Interviewer: The target is a periplasmic heavy metal sensor from Muribaculaceae, possibly one domain of it, and the binder is a 73-residue miniprotein. The two sequences are these.
Target: MNFKHITYLLLGLTLLITSAPGIYAQDNKRKPDRKEWFRQMRQFKHKFLVKELSLTQQQQDDFFPVYDSMQEEIEKLQRATNQTCRKISRSEKAVSDADYLHAARQATELKAREGAIEEMYFDKFSQVLTPKQMFQLHAAERKFTREIMRQHSKMAKRKNNK
Starting binder: TLLELFVRLGNAKGNPEEAERVMGEIAEALKEKLEDDEDLDVDEAVDFVYAAYQDFLETGDEEQFYYNMNYLL

The predicted pose of the binder on its target:
């Protein structure tokens, strides 16, 4: 039931964010609660990792605050990179060579800088997780990515809804 | 790069012809990037980009869109 249950929860969270409170509260329909969406995605990922790593309650209490801090640093880096690239792409005025090179370097270094952040947190995680759980963490994150992609793909309902 | 293509896709809101053209370029880039990937399926990745873009057209939320796209970088 794991993946199907997670699938249903992810679909429910997405529909909840976009459908219920905003549409019935005047103009709230046009302003989806972005903050709540990200909070629910984070909680969904927590539940996924608890199951995948078989985390004890103590491990959950000690691990997730540190894990979330690392994720926030990575997300901030990603947002900064995306914003730089978006600004360059949208510019109606000539973009300087320096600005092009800055954006290109930022994009090129993104994954390496994400890895550096992960490295900074490794010892903190190892104090809470078992060595086996530490090894499984990378696979669990890849599995979560695959699950997210699979769920969004199914929700697309593309050509078959003519 | 793939990041540049995602940015172009997000900027193509309101221009369905450009969006379709960029989606084609994204599909080709993902085929190359994921050719030997044992974990990620190219067709599911393309569908994921399409679904995320459709959600973006409905919500207008760029932050959610680029957050989702970062899974593929």
């Amino acid at each position: 039931m794991n993946f199907k249950h997670i699938t249903y929860l992810l679909l429910g969270l997405t529909l909840l964010i976009t459908s219920a409170p905003g549409i019935y509260a005047q103009d709230n329909k046009r302003k989806p609660d972005r903050k709540e969406w990200f909070r629910q995605m984070r909680q969904f990922k927590h539940k996924f990792l608890v199951k995948e790593l078989s985390l004890t309650q103590q491990q959950q209490d000690d691990f997730f605050p540190v894990y979330d801090s690392m994720q926030e640093e990575i997300e901030k880096l990603q947002r900064a990179t995306n914003q730089t690239c978006r600004k360059i792409s949208r510019s109606e005025k000539a973009v300087s060579d320096a600005d092009y090179l800055h954006a290109a370097r930022q994009a090129t270094e993104l994954k390496a800088r994400e890895g550096a952040i992960e490295e900074m947190y490794f010892d903190k995680f190892s104090q809470v997780l078992t060595p086996k759980q530490m090894f499984q963490l990378h696979a669990a994150e890849r599995k979560f990515t695959r699950e997210i992609m699979r769920q969004h793909s199914k929700m697309a309902k593309r050509k078959n809804n003519k | 790069t793939l990041l540049e293509l995602f940015v172009r896709l997000g900027n193509a809101k309101g221009n369905p012809e450009e969006a379709e053209r960029v989606m084609g370029e994204i599909a080709e880039a993902l085929k190359e990037k994921l050719e030997d990937d044992e974990d990620l399926d190219v067709d599911e990745a393309v569908d994921f980009v399409y679904a995320a873009y459709q959600d973006f057209l409905e919500t207008g939320d760029e932050e959610q869109f680029y957050y989702n796209m970062n899974y593929l970088l």
What does the site look like?

Designer: It is mostly helical, with two characters side by side. One is strongly basic: Arg34, Arg86, Arg90, Arg142, Arg146 and Arg150 of the target. The other is greasy: Trp37, Phe38, Cys85, Ala107, Ile148 and Met149. The starting binder places acids such as Asp37, Asp39 and Glu62 near the arginines, and Leu3, Val7, Phe48 and Leu72 on the greasy patches. Each effect we discuss rests on an interface score from a structure prediction model, and the structures are computed too; nothing here is measured.

Interviewer: The first candidate has three mutations: glutamate in place of Asp37, aspartate in place of Glu62 and lysine in place of Leu73. What do the old residues do?

Designer: Asp37, in a loop, forms a salt bridge with the target's Arg142. Glu62, on helix 4, bridges Arg86 and Arg90. Leu73, at the chain's end, only grazes Leu110 and Lys111. Together the mutations are predicted to impair binding, so the starting design remains the running best. Asp62 keeps both bridges and Lys73 gains one with Glu114, but Glu37 loses its steady contact. That lost bridge may be the cost, though the three changes are not separated.

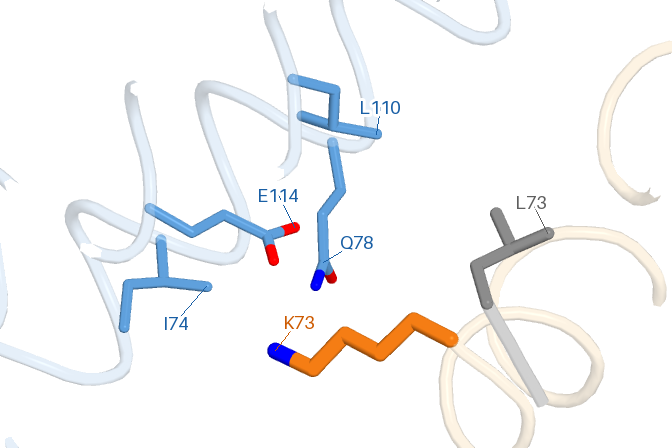
Lysine in place of Leu73, with the old side chain gray, the new one orange and target residues Ile74, Gln78, Leu110 and Glu114 blue. In every panel, a dashed line is a polar contact in that particular model; only those that persist from model to model count as bonds in the text.

Interviewer: Next, a single mutation on helix 4: aspartate in place of Tyr66.

Designer: Tyr66 packs against the target's Asn82. The candidate ranks better and becomes the running best, carrying Asp66 forward. The new side chain still packs on Asn82 and adds a salt bridge with Arg86. An acid probably suits this spot because the target is positively charged there.

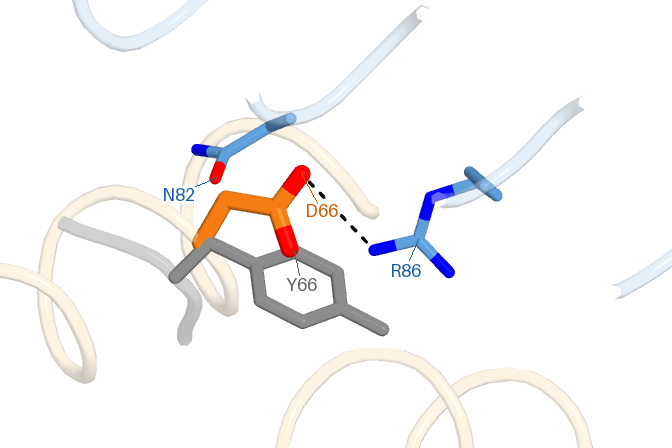
Aspartate in place of Tyr66, shown with target residues Asn82 and Arg86.

Interviewer: And threonine in place of Asp55, on helix 3?

Designer: Asp55 makes only marginal contact with the target's Leu11 and Gly12. The predicted effect is essentially nil, and the running best stands. Thr55 does form a hydrogen bond to the backbone of Leu11, but one polar contact at the margin seems to count for little.

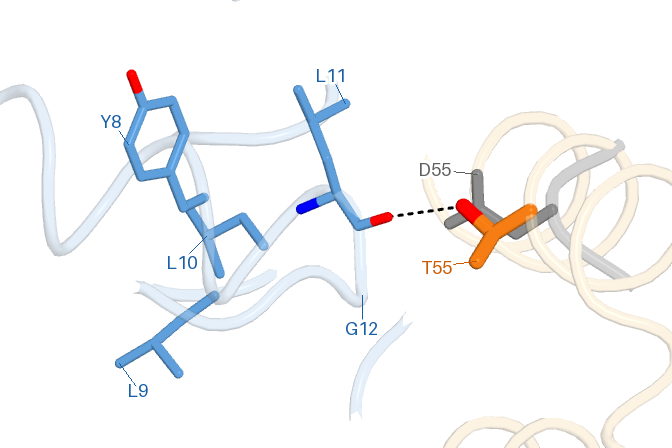
Threonine in place of Asp55, shown with target residues Tyr8, Leu9, Leu10, Leu11 and Gly12.

Interviewer: Then methionine in place of Glu63, on helix 4.

Designer: Glu63 packs on the target's Arg34 and Arg79 and has a salt bridge with Arg34. Modelled binding hardly moves, so Glu63 stays. Met63 keeps the packing but gives up the bridge. Elsewhere, Asp55 gains a bridge with Lys159 while Asn11 loses a hydrogen bond to Arg86. The charge at position 63 looks dispensable here, perhaps because the packing survives.

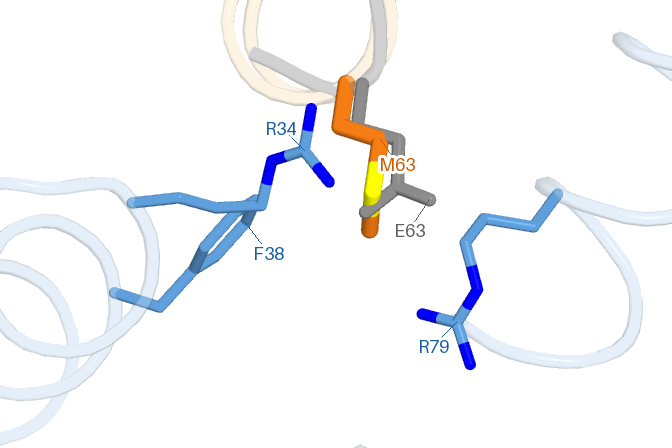
Methionine in place of Glu63, shown with target residues Arg34, Phe38 and Arg79.

Interviewer: The next candidate combines leucine in place of Phe48, serine in place of Glu63 and arginine in place of Tyr71.

Designer: Phe48, on helix 3, packs on the target's Ile148, Met149 and His152. Glu63 has the Arg34 contacts just described. Tyr71, on helix 4, packs on Met41, Phe144, Thr145 and Ile148. This one ranks far worse and is dropped. The model does not settle on a reliable placement for the binder, so no new contacts can be read. Putting a charged arginine where a ring met mostly greasy residues may contribute, but the trio cannot be untangled.

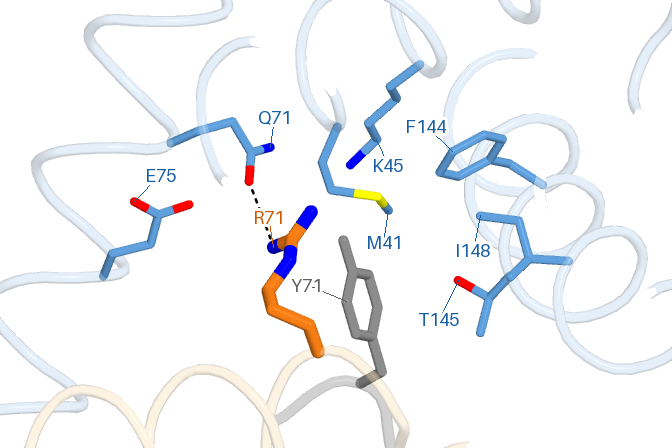
Arginine in place of Tyr71, shown with target residues Met41, Lys45, Gln71, Glu75, Phe144, Thr145 and Ile148.

Interviewer: Now helix 1, with tryptophan in place of Leu3.

Designer: Leu3 packs on the target's Cys85 and Ala107. The mutation brings a predicted loss, and Leu3 is kept. Yet Trp3 touches more: it packs on Thr81, Asn82, Cys85, Ala107 and Leu110, and hydrogen-bonds to Asn82. The contacts do not explain the result.

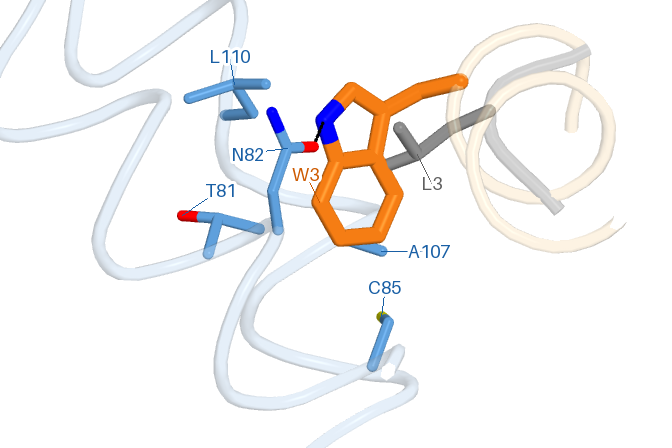
Tryptophan in place of Leu3, shown with target residues Thr81, Asn82, Cys85, Ala107 and Leu110.

Interviewer: Two mutations next: aspartate in place of Asn11 and leucine in place of Tyr71.

Designer: Asn11, on helix 1, hydrogen-bonds to the target's Arg86, Ser89 and Arg90 and packs on Arg90. Tyr71 still has its packing on Met41, Phe144, Thr145 and Ile148. The pair is predicted to improve binding, and both mutations enter the running best. Asp11 keeps the hydrogen bond to Ser89 and forms a salt bridge with Arg90, while Leu71 packs only on Ile148. The binder also shifts on the target, and several contacts elsewhere go. The new charge pairing may be what helps, but neither mutation is tested alone.

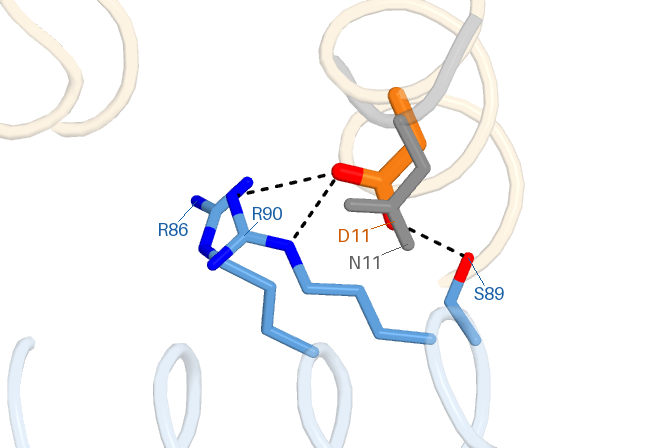
Aspartate in place of Asn11, shown with target residues Arg86, Ser89 and Arg90.

Interviewer: From there, proline in place of Glu58 and aspartate in place of Asn68?

Designer: Glu58, on helix 3, just grazes the target's Lys31, and Asn68, on helix 4, packs on Trp37. The modelled interaction gets weaker, so neither mutation is kept. Pro58 has no steady contact, and Asp68 trades Trp37 for a hydrogen bond to Tyr24. Proline tends to disrupt helices, which could matter here, but the pair leaves the blame shared.

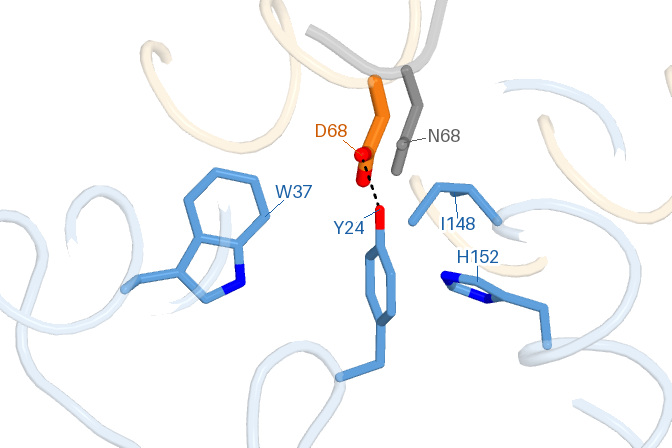
Aspartate in place of Asn68, shown with target residues Tyr24, Trp37, Ile148 and His152.

Interviewer: Glutamine in place of Asp61, together with alanine in place of Leu72.

Designer: Asp61 sits in the loop before helix 4, packing on the target's Arg34 and bridging it. Leu72, near the end of that helix, packs on Met149. The candidate ranks worse, leaving the running best unchanged. Gln61 still packs on Arg34 without the salt bridge, Ala72 hardly reaches Met149, and the binder shifts. Losing a charge pair and greasy bulk together plausibly hurts; which matters more is unknown.

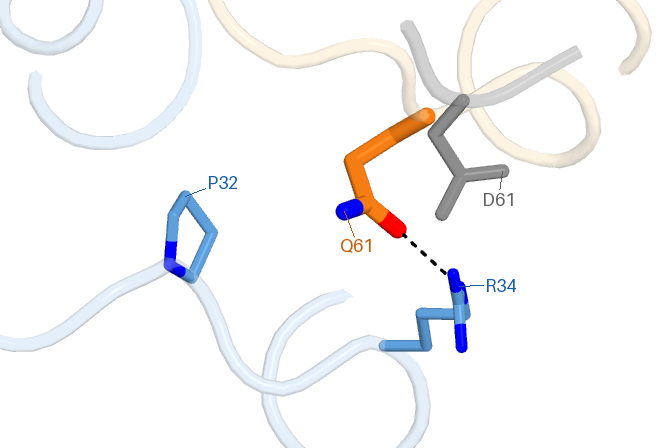
Glutamine in place of Asp61, shown with target residues Pro32 and Arg34.

Interviewer: Helix 3 again: tyrosine in place of Glu44 and leucine in place of Phe48.

Designer: In the running best, Glu44 lightly touches the target's Arg146, Met149, Arg150 and Ser153, while Phe48 packs on Ile148, Met149 and His152. A large predicted loss follows, and both old residues stay. Tyr44 packs on Met149 and Ser153; Leu48 keeps Met149 and His152 but misses Ile148. The binder shifts as well, and Ala51 loses its packing on His152. The smaller, non-aromatic side chain at 48 may fill the greasy patch less well, though Tyr44 could share the blame.

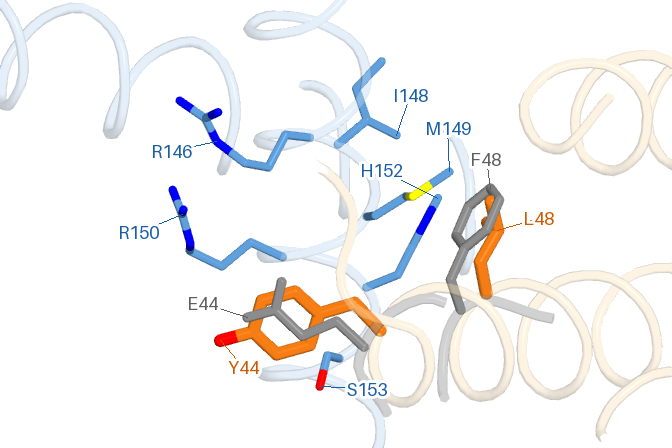
Tyrosine in place of Glu44 and leucine in place of Phe48, shown with target residues Arg146, Ile148, Met149, Arg150, His152 and Ser153.

Interviewer: What about leucine in place of Phe6, valine in place of Leu40 and phenylalanine in place of Asp47?

Designer: Phe6, on helix 1, has no steady target contact. Leu40, in a loop, packs on the target's Thr145, Arg146 and Met149. Asp47, on helix 3, packs on Ser153 and hydrogen-bonds to it. This trio is predicted to impair binding severely, and none of it is carried forward. Leu6 still touches nothing steadily, Val40 keeps only Arg146, and Phe47 packs on Ser153 and Lys157 without the hydrogen bond. A greasy ring beside a lysine and a serine looks like a poor match, but the shorter Val40 may be just as costly.

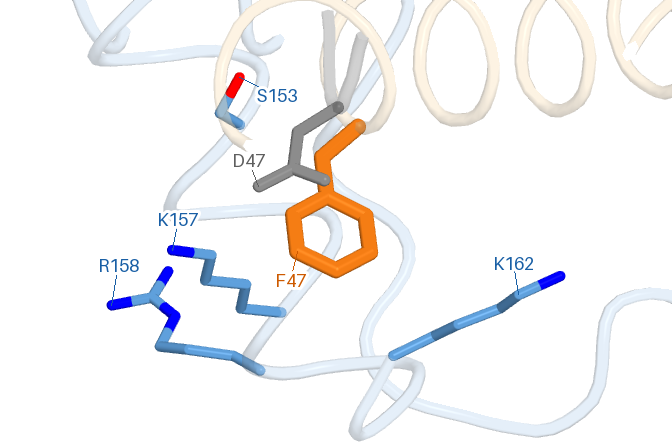
Phenylalanine in place of Asp47, shown with target residues Ser153, Lys157, Arg158 and Lys162.

Interviewer: Then histidine in place of Lys33 and isoleucine in place of Gln64.

Designer: Lys33, on helix 2, has no steady target contact; Gln64, on helix 4, packs on the target's Trp37. Here the modelled interaction gets stronger, and both mutations join the running best. His33 remains without contact, while Ile64 packs on Trp37 and Phe38. Glu44 also gains a salt bridge with Arg150, though Asp39 loses its bridge with Arg142. A greasy side chain probably suits the two aromatic rings better than a polar one, although the pair is not separated.

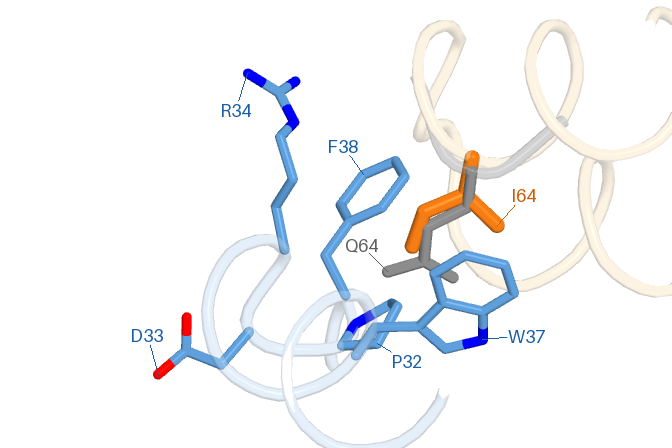
Isoleucine in place of Gln64, shown with target residues Pro32, Asp33, Arg34, Trp37 and Phe38.

Interviewer: Leucine in place of Asn68, on its own?

Designer: Asn68 packs on the target's Trp37. The candidate ranks far worse, so the asparagine stays. Leu68 finds no steady contact, and the whole binder shifts: Leu3 loses Ala107 and Asp11 loses its hydrogen bond to Ser89. Leucine beside tryptophan is reasonable chemistry, so the setback seems tied to the shifted placement, whose cause the contacts do not reveal.

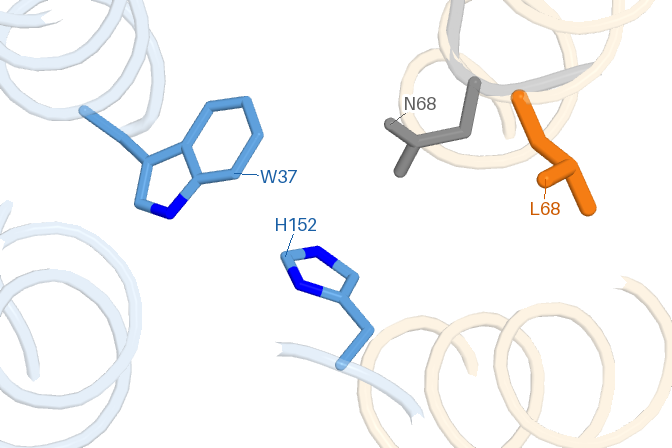
Leucine in place of Asn68, shown with target residues Trp37 and His152.

Interviewer: Isoleucine in place of Val7, on helix 1.

Designer: Val7 packs on the target's Cys85 and Arg86. Predicted binding stays level, and valine is retained. Ile7 adds packing on Asn82, but Leu3 loses Cys85. The gain and the loss may offset each other.

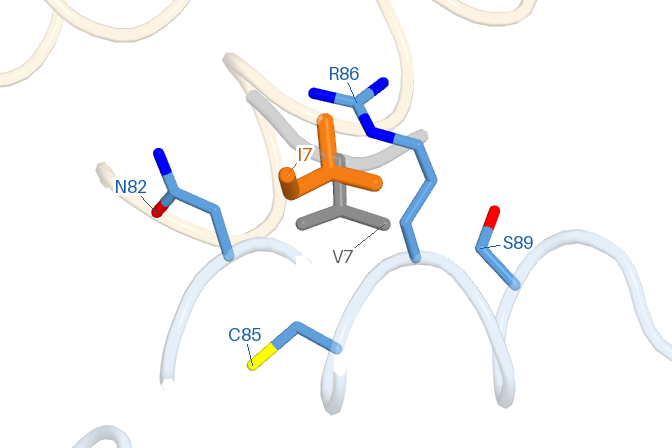
Isoleucine in place of Val7, shown with target residues Asn82, Cys85, Arg86 and Ser89.

Interviewer: Methionine twice: in place of Glu4 and in place of Leu71.

Designer: Glu4, on helix 1, makes no steady target contact. Leu71 packs on the target's Ile148, and its backbone hydrogen-bonds to Arg142. The candidate ranks about level with the running best, which is unchanged. Met4 packs on Cys85, and Met71 reaches Phe144, Thr145 and Ile148. Meanwhile Asp39 loses its salt bridge with Arg146 and Glu44 its packing on Arg150, so extra greasy contact may be paid for in lost polar contact.

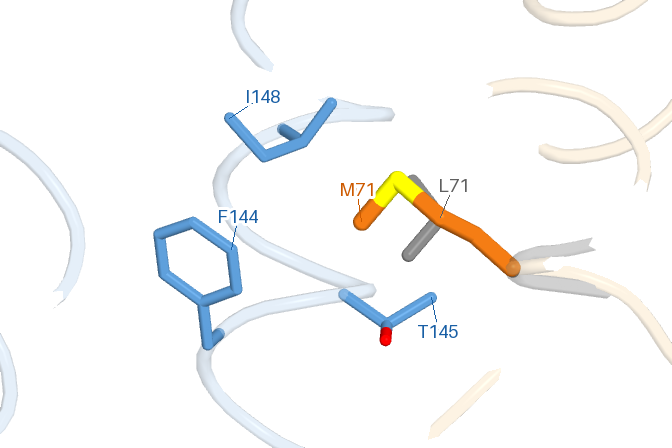
Methionine in place of Leu71, shown with target residues Phe144, Thr145 and Ile148.

Interviewer: Three on helix 4: tyrosine in place of Glu62, valine in place of Asp66 and tyrosine in place of Leu72.

Designer: Glu62 packs on the target's Arg86 and bridges Arg86 and Arg90. Asp66 packs on Asn82 and bridges Arg86. Leu72 packs on Met149. The predicted loss is large, and all three old residues remain. Tyr62 still packs on Arg86, Val66 on Arg79 and Asn82, and Tyr72 on Met149, but the salt bridges from 62 and 66 are gone. Removing two acids from an arginine-rich patch is the likeliest reason, with Tyr72's share unknown.

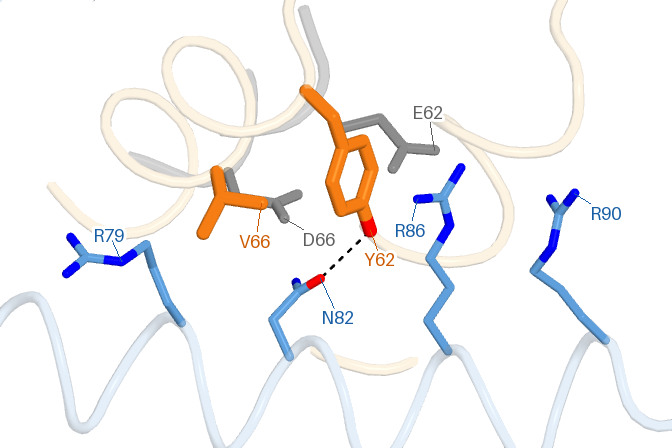
Tyrosine in place of Glu62 and valine in place of Asp66, shown with target residues Arg79, Asn82, Arg86 and Arg90.

Interviewer: Tyrosine in place of Asp11, with lysine in place of both Glu62 and Glu63.

Designer: Asp11 bridges the target's Arg86 and Arg90 and hydrogen-bonds to Ser89. Glu62 has the arginine contacts just described, and Glu63 packs on Arg34 and Arg79 and bridges Arg34. The candidate ranks far worse and is set aside. Tyr11 packs on and hydrogen-bonds to Arg86, Lys62 has no steady contact, and Lys63 packs only on Arg34. Positive charges facing arginines should repel, a plausible reason, though the three changes come together.

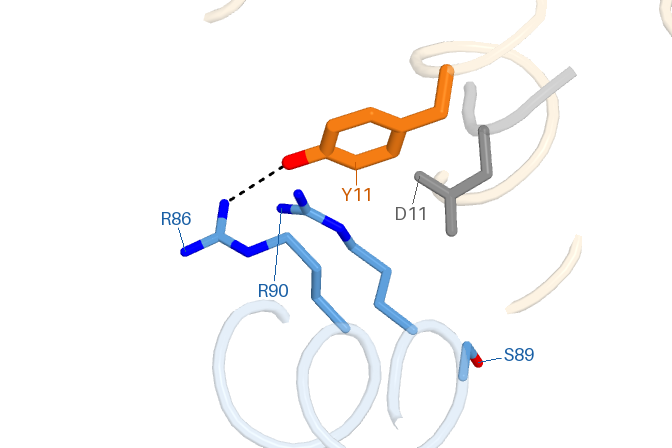
Tyrosine in place of Asp11, shown with target residues Arg86, Ser89 and Arg90.

Interviewer: Next, valine in place of Ala52, tyrosine in place of Phe56 and leucine in place of Asn68.

Designer: Ala52 and Phe56, both on helix 3, have no steady target contact, and Asn68 packs on the target's Trp37. This combination brings a predicted gain and becomes the running best. Val52 packs on His152, Tyr56 just grazes Arg90, and Leu68 now packs on Trp37. Since leucine at 68 alone ranks far worse, its value appears to depend on its partners; which partner matters is not resolved.

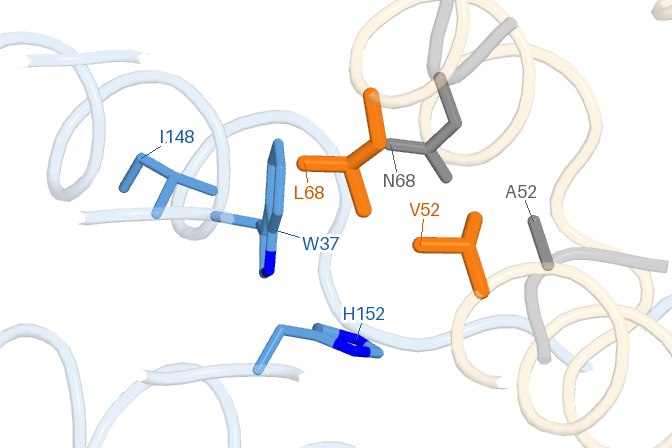
Leucine in place of Asn68 and valine in place of Ala52, shown with target residues Trp37, Ile148 and His152.

Interviewer: Which candidate is the overall best?

Designer: That last one. It carries Asp11, His33, Val52, Tyr56, Ile64, Asp66, Leu68 and Leu71, and it ranks far better than the starting design.
Final binder: TLLELFVRLGDAKGNPEEAERVMGEIAEALKEHLEDDEDLDVDEAVDFVYAVYQDYLETGDEEIFDYLMNLLL

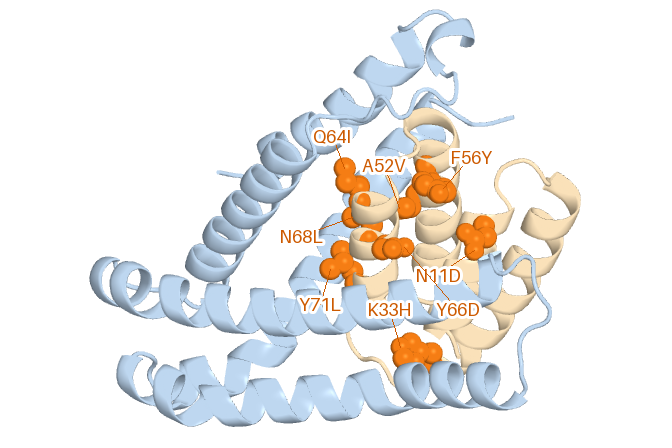
The whole final complex, with the target pale blue, the binder pale orange and the side chains that differ from the start as orange spheres.

Interviewer: So what does this target want from a binder?

Designer: The predictions favor acids facing the arginines. Asp66 has the clearest support, since it is tested alone against tyrosine. Asp11 and Glu62 fit the same pattern, as do Asp37 and Asp61, but their evidence comes from combinations. Glu63 is more tolerant: methionine does about as well, while serine and lysine appear only in candidates that rank far worse.

On the greasy side, the predictions favor Ile64 and Leu68 against Trp37, with Leu68 only in the right company. They also favor Phe48 across Ile148, Met149 and His152, and Leu40 and Leu72 on Met149. Position 71 accepts leucine or methionine. Leu3 is preferred to tryptophan, and position 7 takes valine or isoleucine equally.

What the predictions disfavor is lysine facing the arginines, loss of the acids at 62 and 66 together, and, more tentatively, proline within helix 3 or trimming of Phe48. More contacts do not guarantee a better rank, as Trp3 shows, and a mutation that fails alone can succeed with partners, as Leu68 does.